Biochemist: Growth/differentiation factor 5 offers a site where greasy side chains lie among charges and exposed backbone. How does a minibinder cover the former while satisfying the latter?

The target sequence: APLATRQGKRPSKNLKARCSRKALHVNFKDMGWDDWIIAPLEYEAFHCEGLCEFPLRSHLEPTNHAVIQTLMNSMDPESTPPTCCVPTRLSPISILFIDSANNVVYKQYEDMVVESCGCR

The starting binder: NEEKIRRAMKDFREAVEELRELGDDEEVRELMEMAREVRNAYDSGDYEEFLDKLITFIVQVMQLVAARQ

Folding the sequences together gives this model.
Amino acid sequence: APLATRQGKRPSKNLKARCSRKALHVNFKDMGWDDWIIAPLEYEAFHCEGLCEFPLRSHLEPTNHAVIQTLMNSMDPESTPPTCCVPTRLSPISILFIDSANNVVYKQYEDMVVESCGCR
Amino acid sequence: NEEKIRRAMKDFREAVEELRELGDDEEVRELMEMAREVRNAYDSGDYEEFLDKLITFIVQVMQLVAARQ
């Protein structure tokens, strides 16, 4: 109980949340691209957004450099910027589409889905 | 086929406008270099390359714009 009281219960403010992965739905049909994209017509790309403030939580998988930069920012924000909330792991999707020569093509596109976010 | 390319070019221009509104930093400049490649393919008439490069460019712009809101 004393340790929990000393740490305090931090109020949660969701208006400016810390770095996290957020939904970003891509709909190729809504773009009008469904006349050449066969599949998928939609997918979740996700994106990263949020604040990178000291102390950096472990799930953000910061590098040692990012930890130091974030500490320096907390000590003197005018001299050192915060780290950025960016993708730390990405994965591909494969797209089946009709090319300009009217051939059906199946191609893998790298870095199309954000799997995790962190401060780097 | 010409209509599909025209619509894709409209979407490309809108994405470039959104990208420019984010300012002039390293991430924006990297995406503007990608935009140049997309536009070069369009200007040369290589519409297969144009559409191919447009897919990744648009998604990356959407992600950057969303990240800065």

Structural biologist: All structures and binding outcomes here are computed, not measured. The binder's helix 3 lies across the target's strands and reaches its loop tryptophans, W33 and W36. Helix 1 also meets that loop.

Biochemist: Is K to I at binder position 4 a help, a hindrance or neither?

Structural biologist: Neither, by prediction. Both side chains reach from helix 1 to target W36, so lysine's hydrocarbon stem probably suffices. The starting design remains our reference, the best so far.

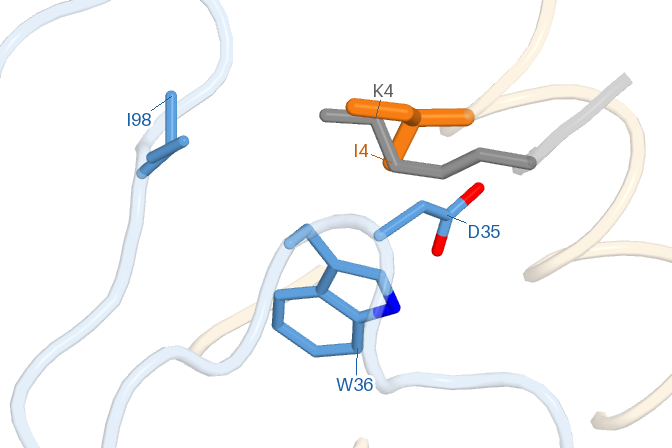
K to I at position 4, old side chain gray and new orange, with target D35, W36 and I98 in blue. The close-ups each come from a single predicted structure, whose polar contacts are dashed; a bond that most other predictions lack is treated as absent in the text.

Biochemist: E to L at 14 with Q to R at 63: good idea or bad?

Structural biologist: Bad; predicted binding drops sharply. Binder E14, in helix 1, has no steady partner, while Q63, in helix 3, touches target L24 and H47 and hydrogen-bonds to the F46 backbone. The variant cannot be placed reliably, and neither edit can be singled out.

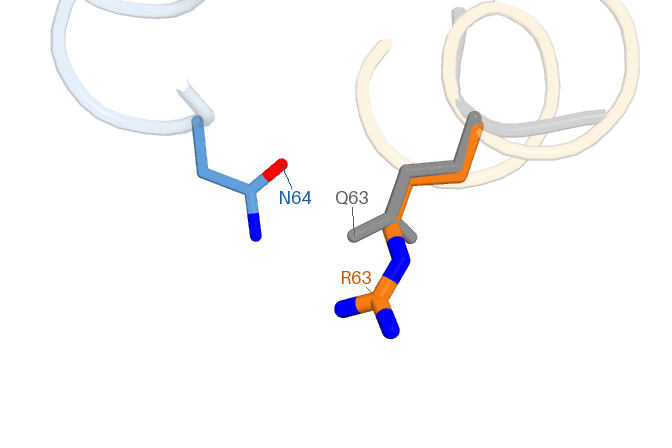
Q to R at position 63, with target N64.

Biochemist: Does D to R at 52 with Q to Y at 63 tighten the hold?

Structural biologist: Seemingly not; the modelled grip loosens greatly. In the reference, D52 on helix 3 forms a salt bridge with target K107 and hydrogen-bonds to target Y109. Two interface residues change together, and no dependable pose shows what either replacement does.

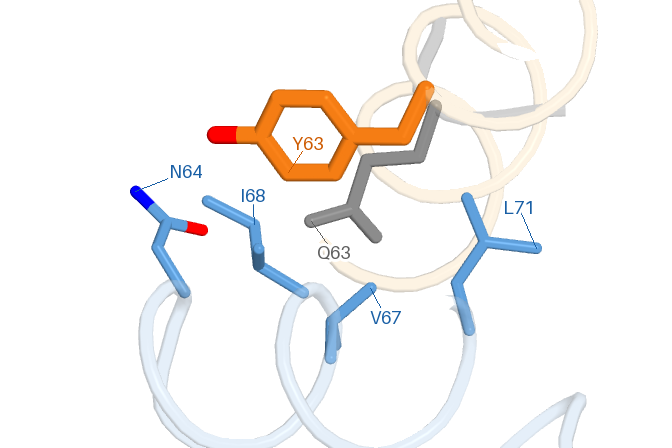
Q to Y at position 63, with target N64, V67, I68 and L71.

Biochemist: True or false: D to E at 52 with A to S at 67 weakens binding.

Structural biologist: True, it is predicted to be much weaker. Glutamate keeps the charge but reaches farther; serine adds a hydroxyl where helix 3 only grazes target H47, C48 and E49. The docking becomes uncertain, leaving the cause open.

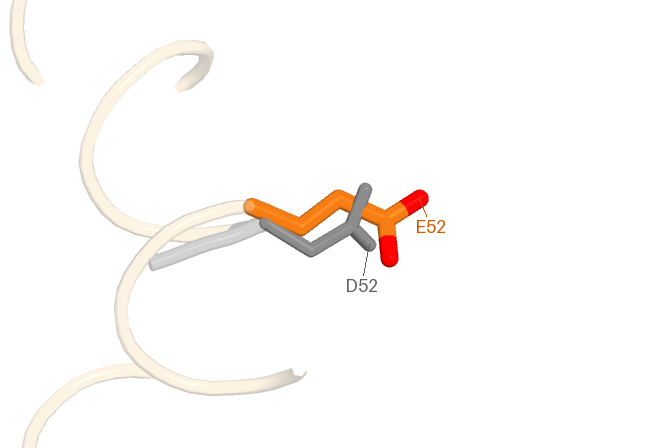
D to E at position 52, with no target residue close enough to draw.

Biochemist: Does D to R at 52 alone compromise binding?

Structural biologist: Yes, severely, in the prediction. No trustworthy pose emerges, but a positive charge facing target K107 plausibly turns attraction into repulsion. This edit could account for the earlier loss when paired with tyrosine.

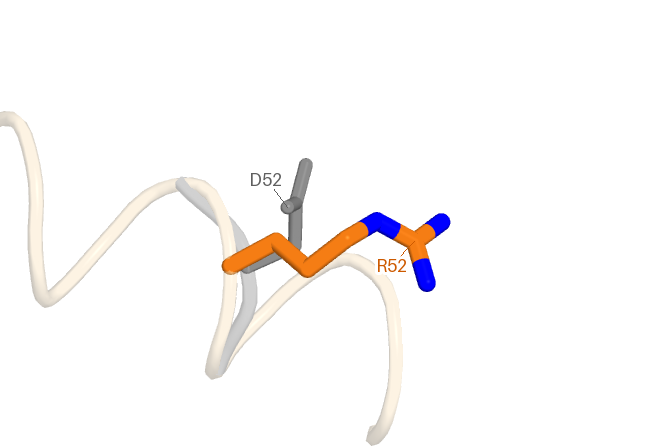
D to R at position 52, with no target residue within drawing range.

Biochemist: Your verdict on N to H at position 1?

Structural biologist: Little predicted change. The binder's terminal asparagine merely brushes target S100, and histidine finds no lasting partner. Elsewhere, binder R7 loses its salt bridge to target D35, while binder K4 gains a hydrogen bond to the target's D99 backbone, perhaps compensating.

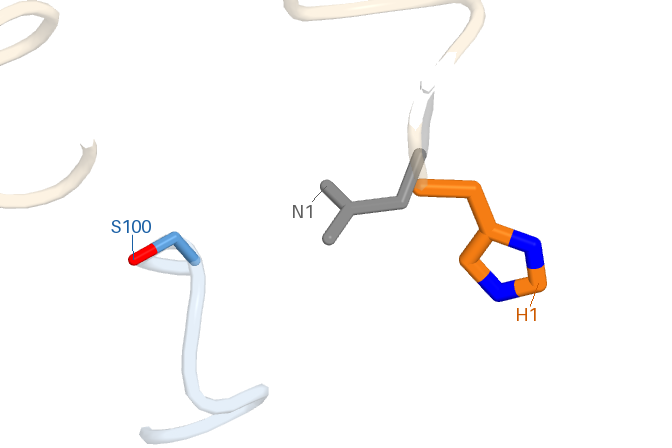
N to H at position 1, with target S100.

Biochemist: Is I to T at 55 a good idea?

Structural biologist: A bad one; computed binding falls steeply. Binder I55, on helix 3, nestles against target W36, I95 and Y109. The variant's placement is unreliable, but smaller, polar threonine presumably suits that hydrophobic patch poorly.

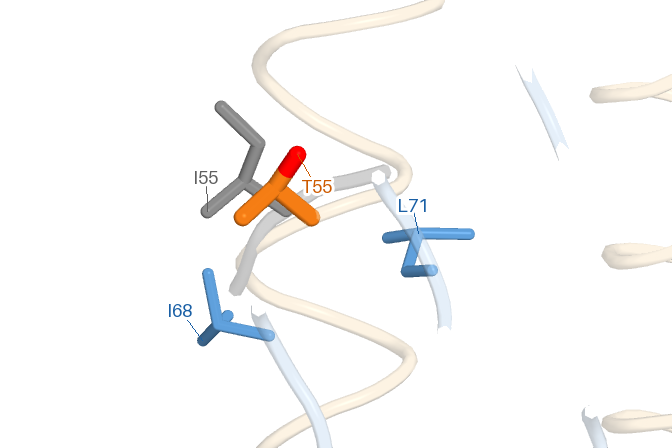
I to T at position 55, with target I68 and L71.

Biochemist: Does V to W at 59 give a tighter grip?

Structural biologist: Seemingly not; the predicted grip loosens slightly. Valine, on helix 3, rests on target M112. Tryptophan also reaches target A45 and D111 and hydrogen-bonds to Y43 and the M112 backbone. However, binder R7 loses its polar links to target G32 and D35, and binder Q63 leaves target L24. Accommodating the bulk may cost more than it returns.

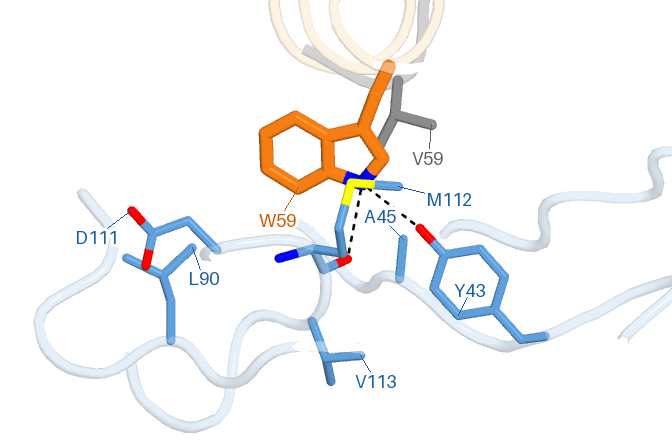
V to W at position 59, with target Y43, A45, D111 and M112.

Biochemist: True or false: I to L at 55 makes a weaker binder.

Structural biologist: True, far weaker by prediction, with no convincing pose. Leucine is just as greasy but branches farther from the backbone. Together with threonine, it suggests that the patch around target W36 needs both isoleucine's shape and its hydrophobicity.

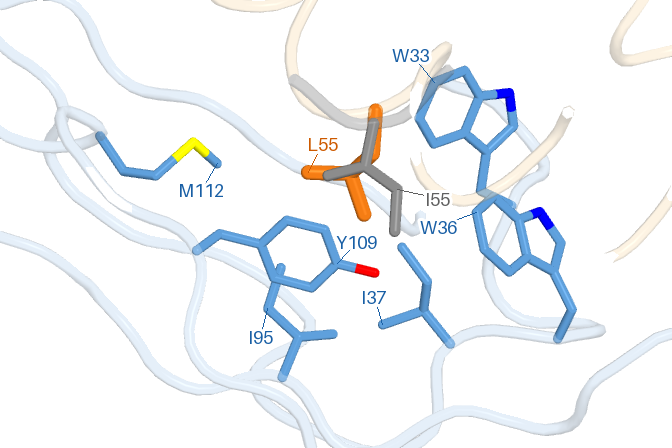
I to L at position 55, with target W33, W36, I95 and Y109.

Biochemist: Does E to K at 48 compromise binding relative to the reference?

Structural biologist: Yes, the expected loss is large. Binder E48, on helix 3, sits against the similarly negative target D99, so lysine looks attractive on paper. Yet the variant has no well-defined placement, and the contacts don't explain why.

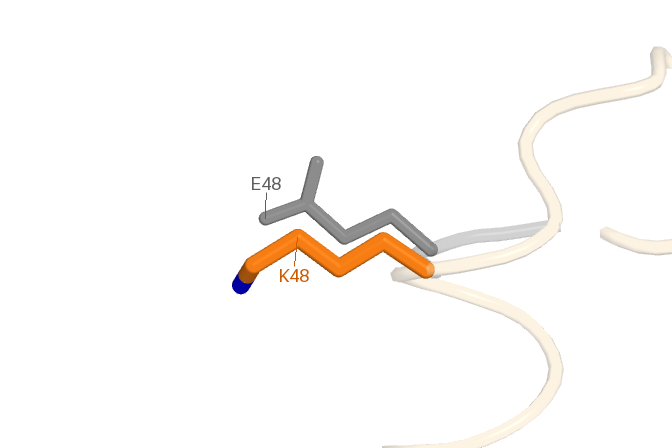
E to K at position 48, with no target residue near enough to show.

Biochemist: Q to M at 63: help, hindrance or neither?

Structural biologist: A large predicted help. Glutamine's hydrogen bond to the target's F46 backbone goes, while methionine keeps target L24 and adds A45, M112 and V114. A flexible, nonpolar chain apparently suits this hydrophobic cluster better than an amide. This becomes the reference.

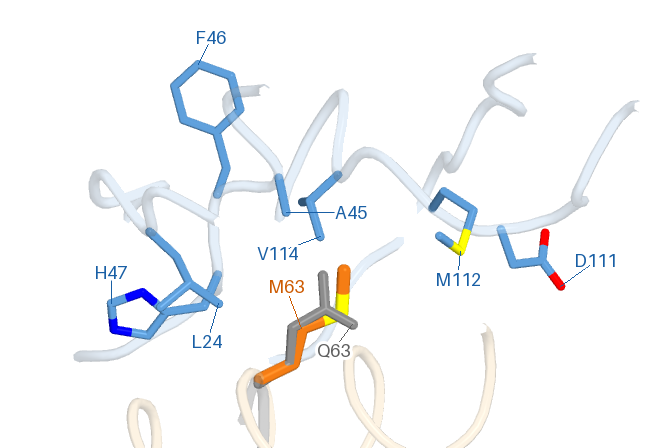
Q to M at position 63, with target L24, A45, M112 and V114.

Biochemist: On that background, is E to D at 48 a good idea or bad?

Structural biologist: Good; predicted affinity rises. Both acids lie near target D99 and hydrogen-bond to target S100, but aspartate also bonds to the S100 backbone. The shorter chain seems to fit this loop better, despite the neighbouring charge. The edit is kept.

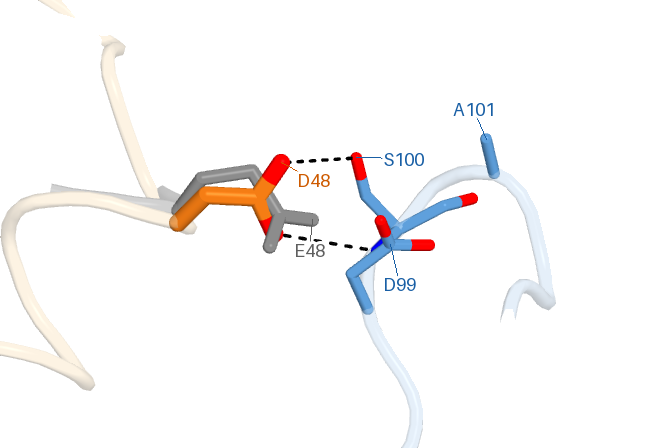
E to D at position 48, with target D99, S100 and A101.

Biochemist: With V to Y at 59 and Q to E at 69, does it hold more tightly?

Structural biologist: Seemingly not; the modelled hold is much looser. Tyrosine adds hydrogen bonds to the target backbone at D111 and M112, but binder Q60 loses its own to D111, and binder M62 leaves target V26. The binder's previously unengaged last residue just skims target E49. Bulk at 59 is again suspect, though this step doesn't isolate it.

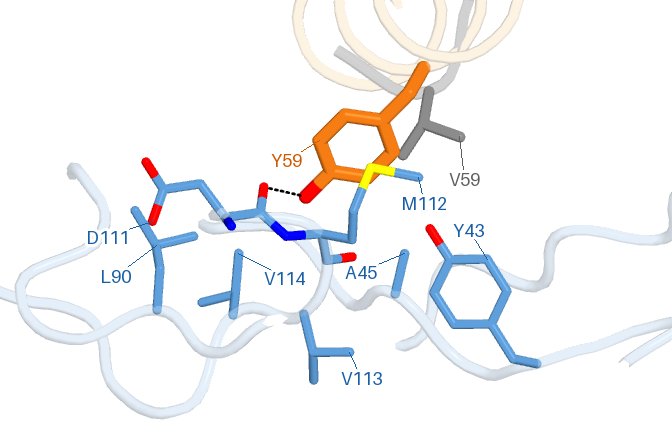
V to Y at position 59, with target A45, D111 and M112.

Biochemist: True or false: T to P at 56 with Q to H at 60 weakens binding.

Structural biologist: False, predicted binding strengthens slightly. Proline often strains helices, yet here in helix 3 it settles against target Y109, which threonine only grazes in the reference. Histidine keeps the bond to the target's D111 backbone and adds packing there, while binder D52 closes against target K107. Snugger contact may explain the gain; either edit could be responsible, and both carry forward.

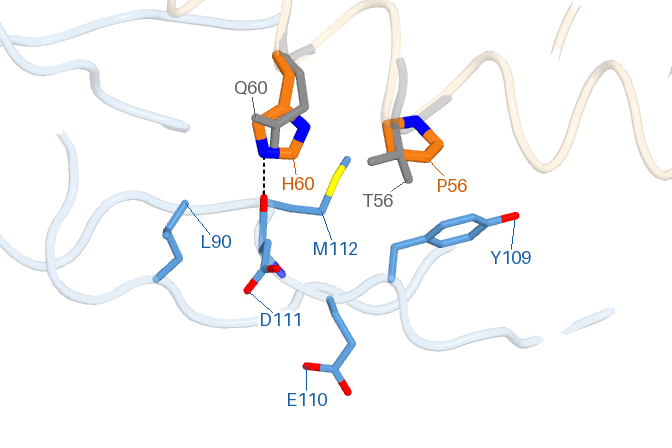
T to P at position 56 and Q to H at 60, with target Y109, E110, D111 and M112.

Biochemist: Does D to E at 52 alone compromise this reference?

Structural biologist: No, computed binding roughly matches it. Glutamate preserves the salt bridge to target K107 and leans on target F97 instead of Y109. The earlier loss with this edit might reflect its serine partner or the different background. Aspartate stays.

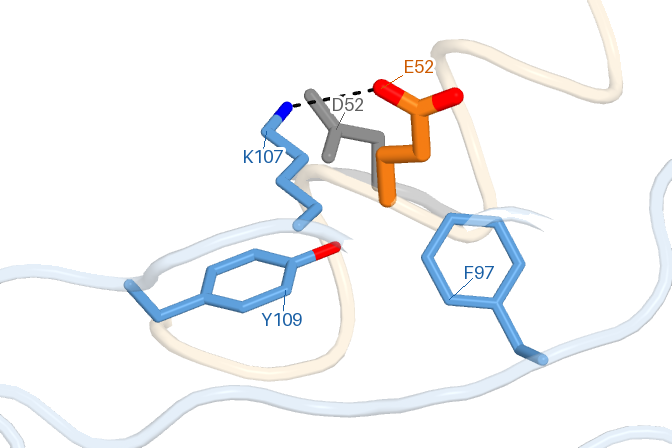
D to E at position 52, with target F97, K107 and Y109.

Biochemist: Your verdict on R to E at 13 with E to L at 18?

Structural biologist: Neither help nor hindrance, as predicted. These helix 1 positions lack steady target contacts before and after. Binder E27 newly touches target C84 and V86 without evident benefit, so the reference stands.

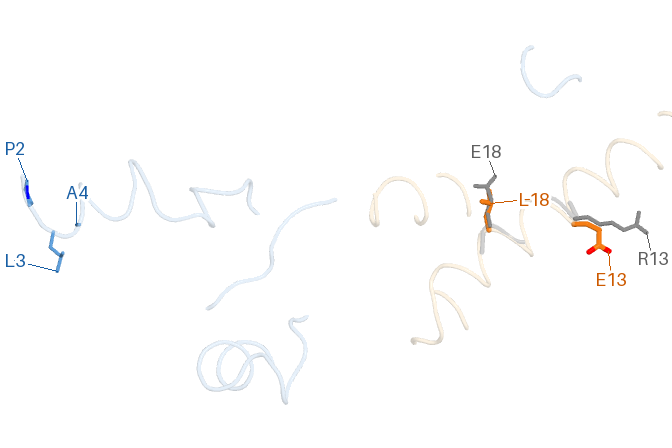
R to E at position 13 and E to L at 18, with target P2, L3 and A4.

Biochemist: E to W at 18 with L to Y at 54: good idea or bad?

Structural biologist: Bad; expected binding plunges. Binder E18 has no regular partner, whereas L54, on helix 3, lies against target W33. Tyrosine might crowd that ring, but with paired edits and an uncertain pose, that remains conjecture.

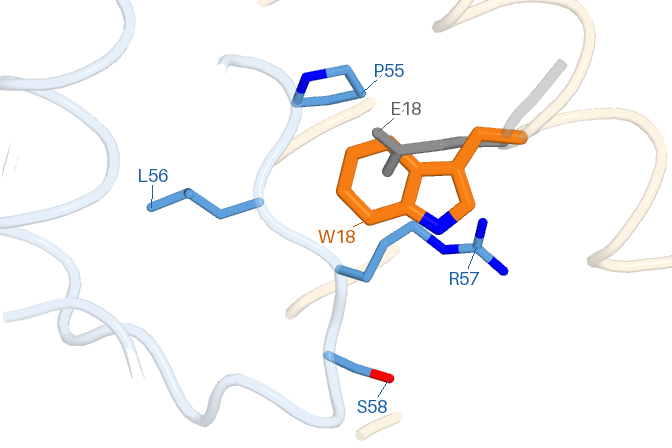
E to W at position 18, with target P55, L56, R57 and S58.

Biochemist: Which design comes out best?

Structural biologist: The one combining Q to M at 63, E to D at 48, T to P at 56 and Q to H at 60. It has a confidently modelled interface and far better predicted binding than the start.

Its sequence: NEEKIRRAMKDFREAVEELRELGDDEEVRELMEMAREVRNAYDSGDYDEFLDKLIPFIVHVMMLVAARQ

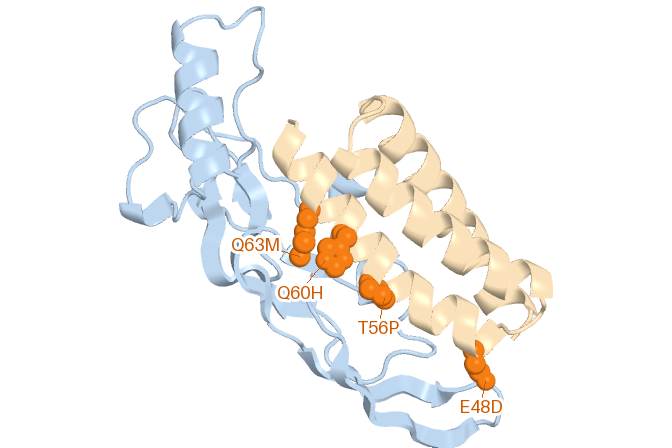
The final complex, target pale blue and binder pale orange, with side chains that differ from the start as orange spheres.

Biochemist: So what does this target want?

Structural biologist: The predictions favor a hydrophobic face on helix 3: isoleucine at 55 against target W36, I95 and Y109, and methionine at 63 against target L24, A45, H47 and V114. Binder L51, L54, I58, M62 and a compact V59 complete it.

Around that face, they favor aspartate at 48 for target S100, an acid at 52 for target K107 and, modestly, P56 together with H60. On helix 1, binder R7 and D11 make polar links to the target's tryptophan loop, though no step tests them directly.

They disfavor positive charge at 48 or 52, threonine or even leucine at 55, and probably large aromatics at 59, where new contacts come with losses elsewhere.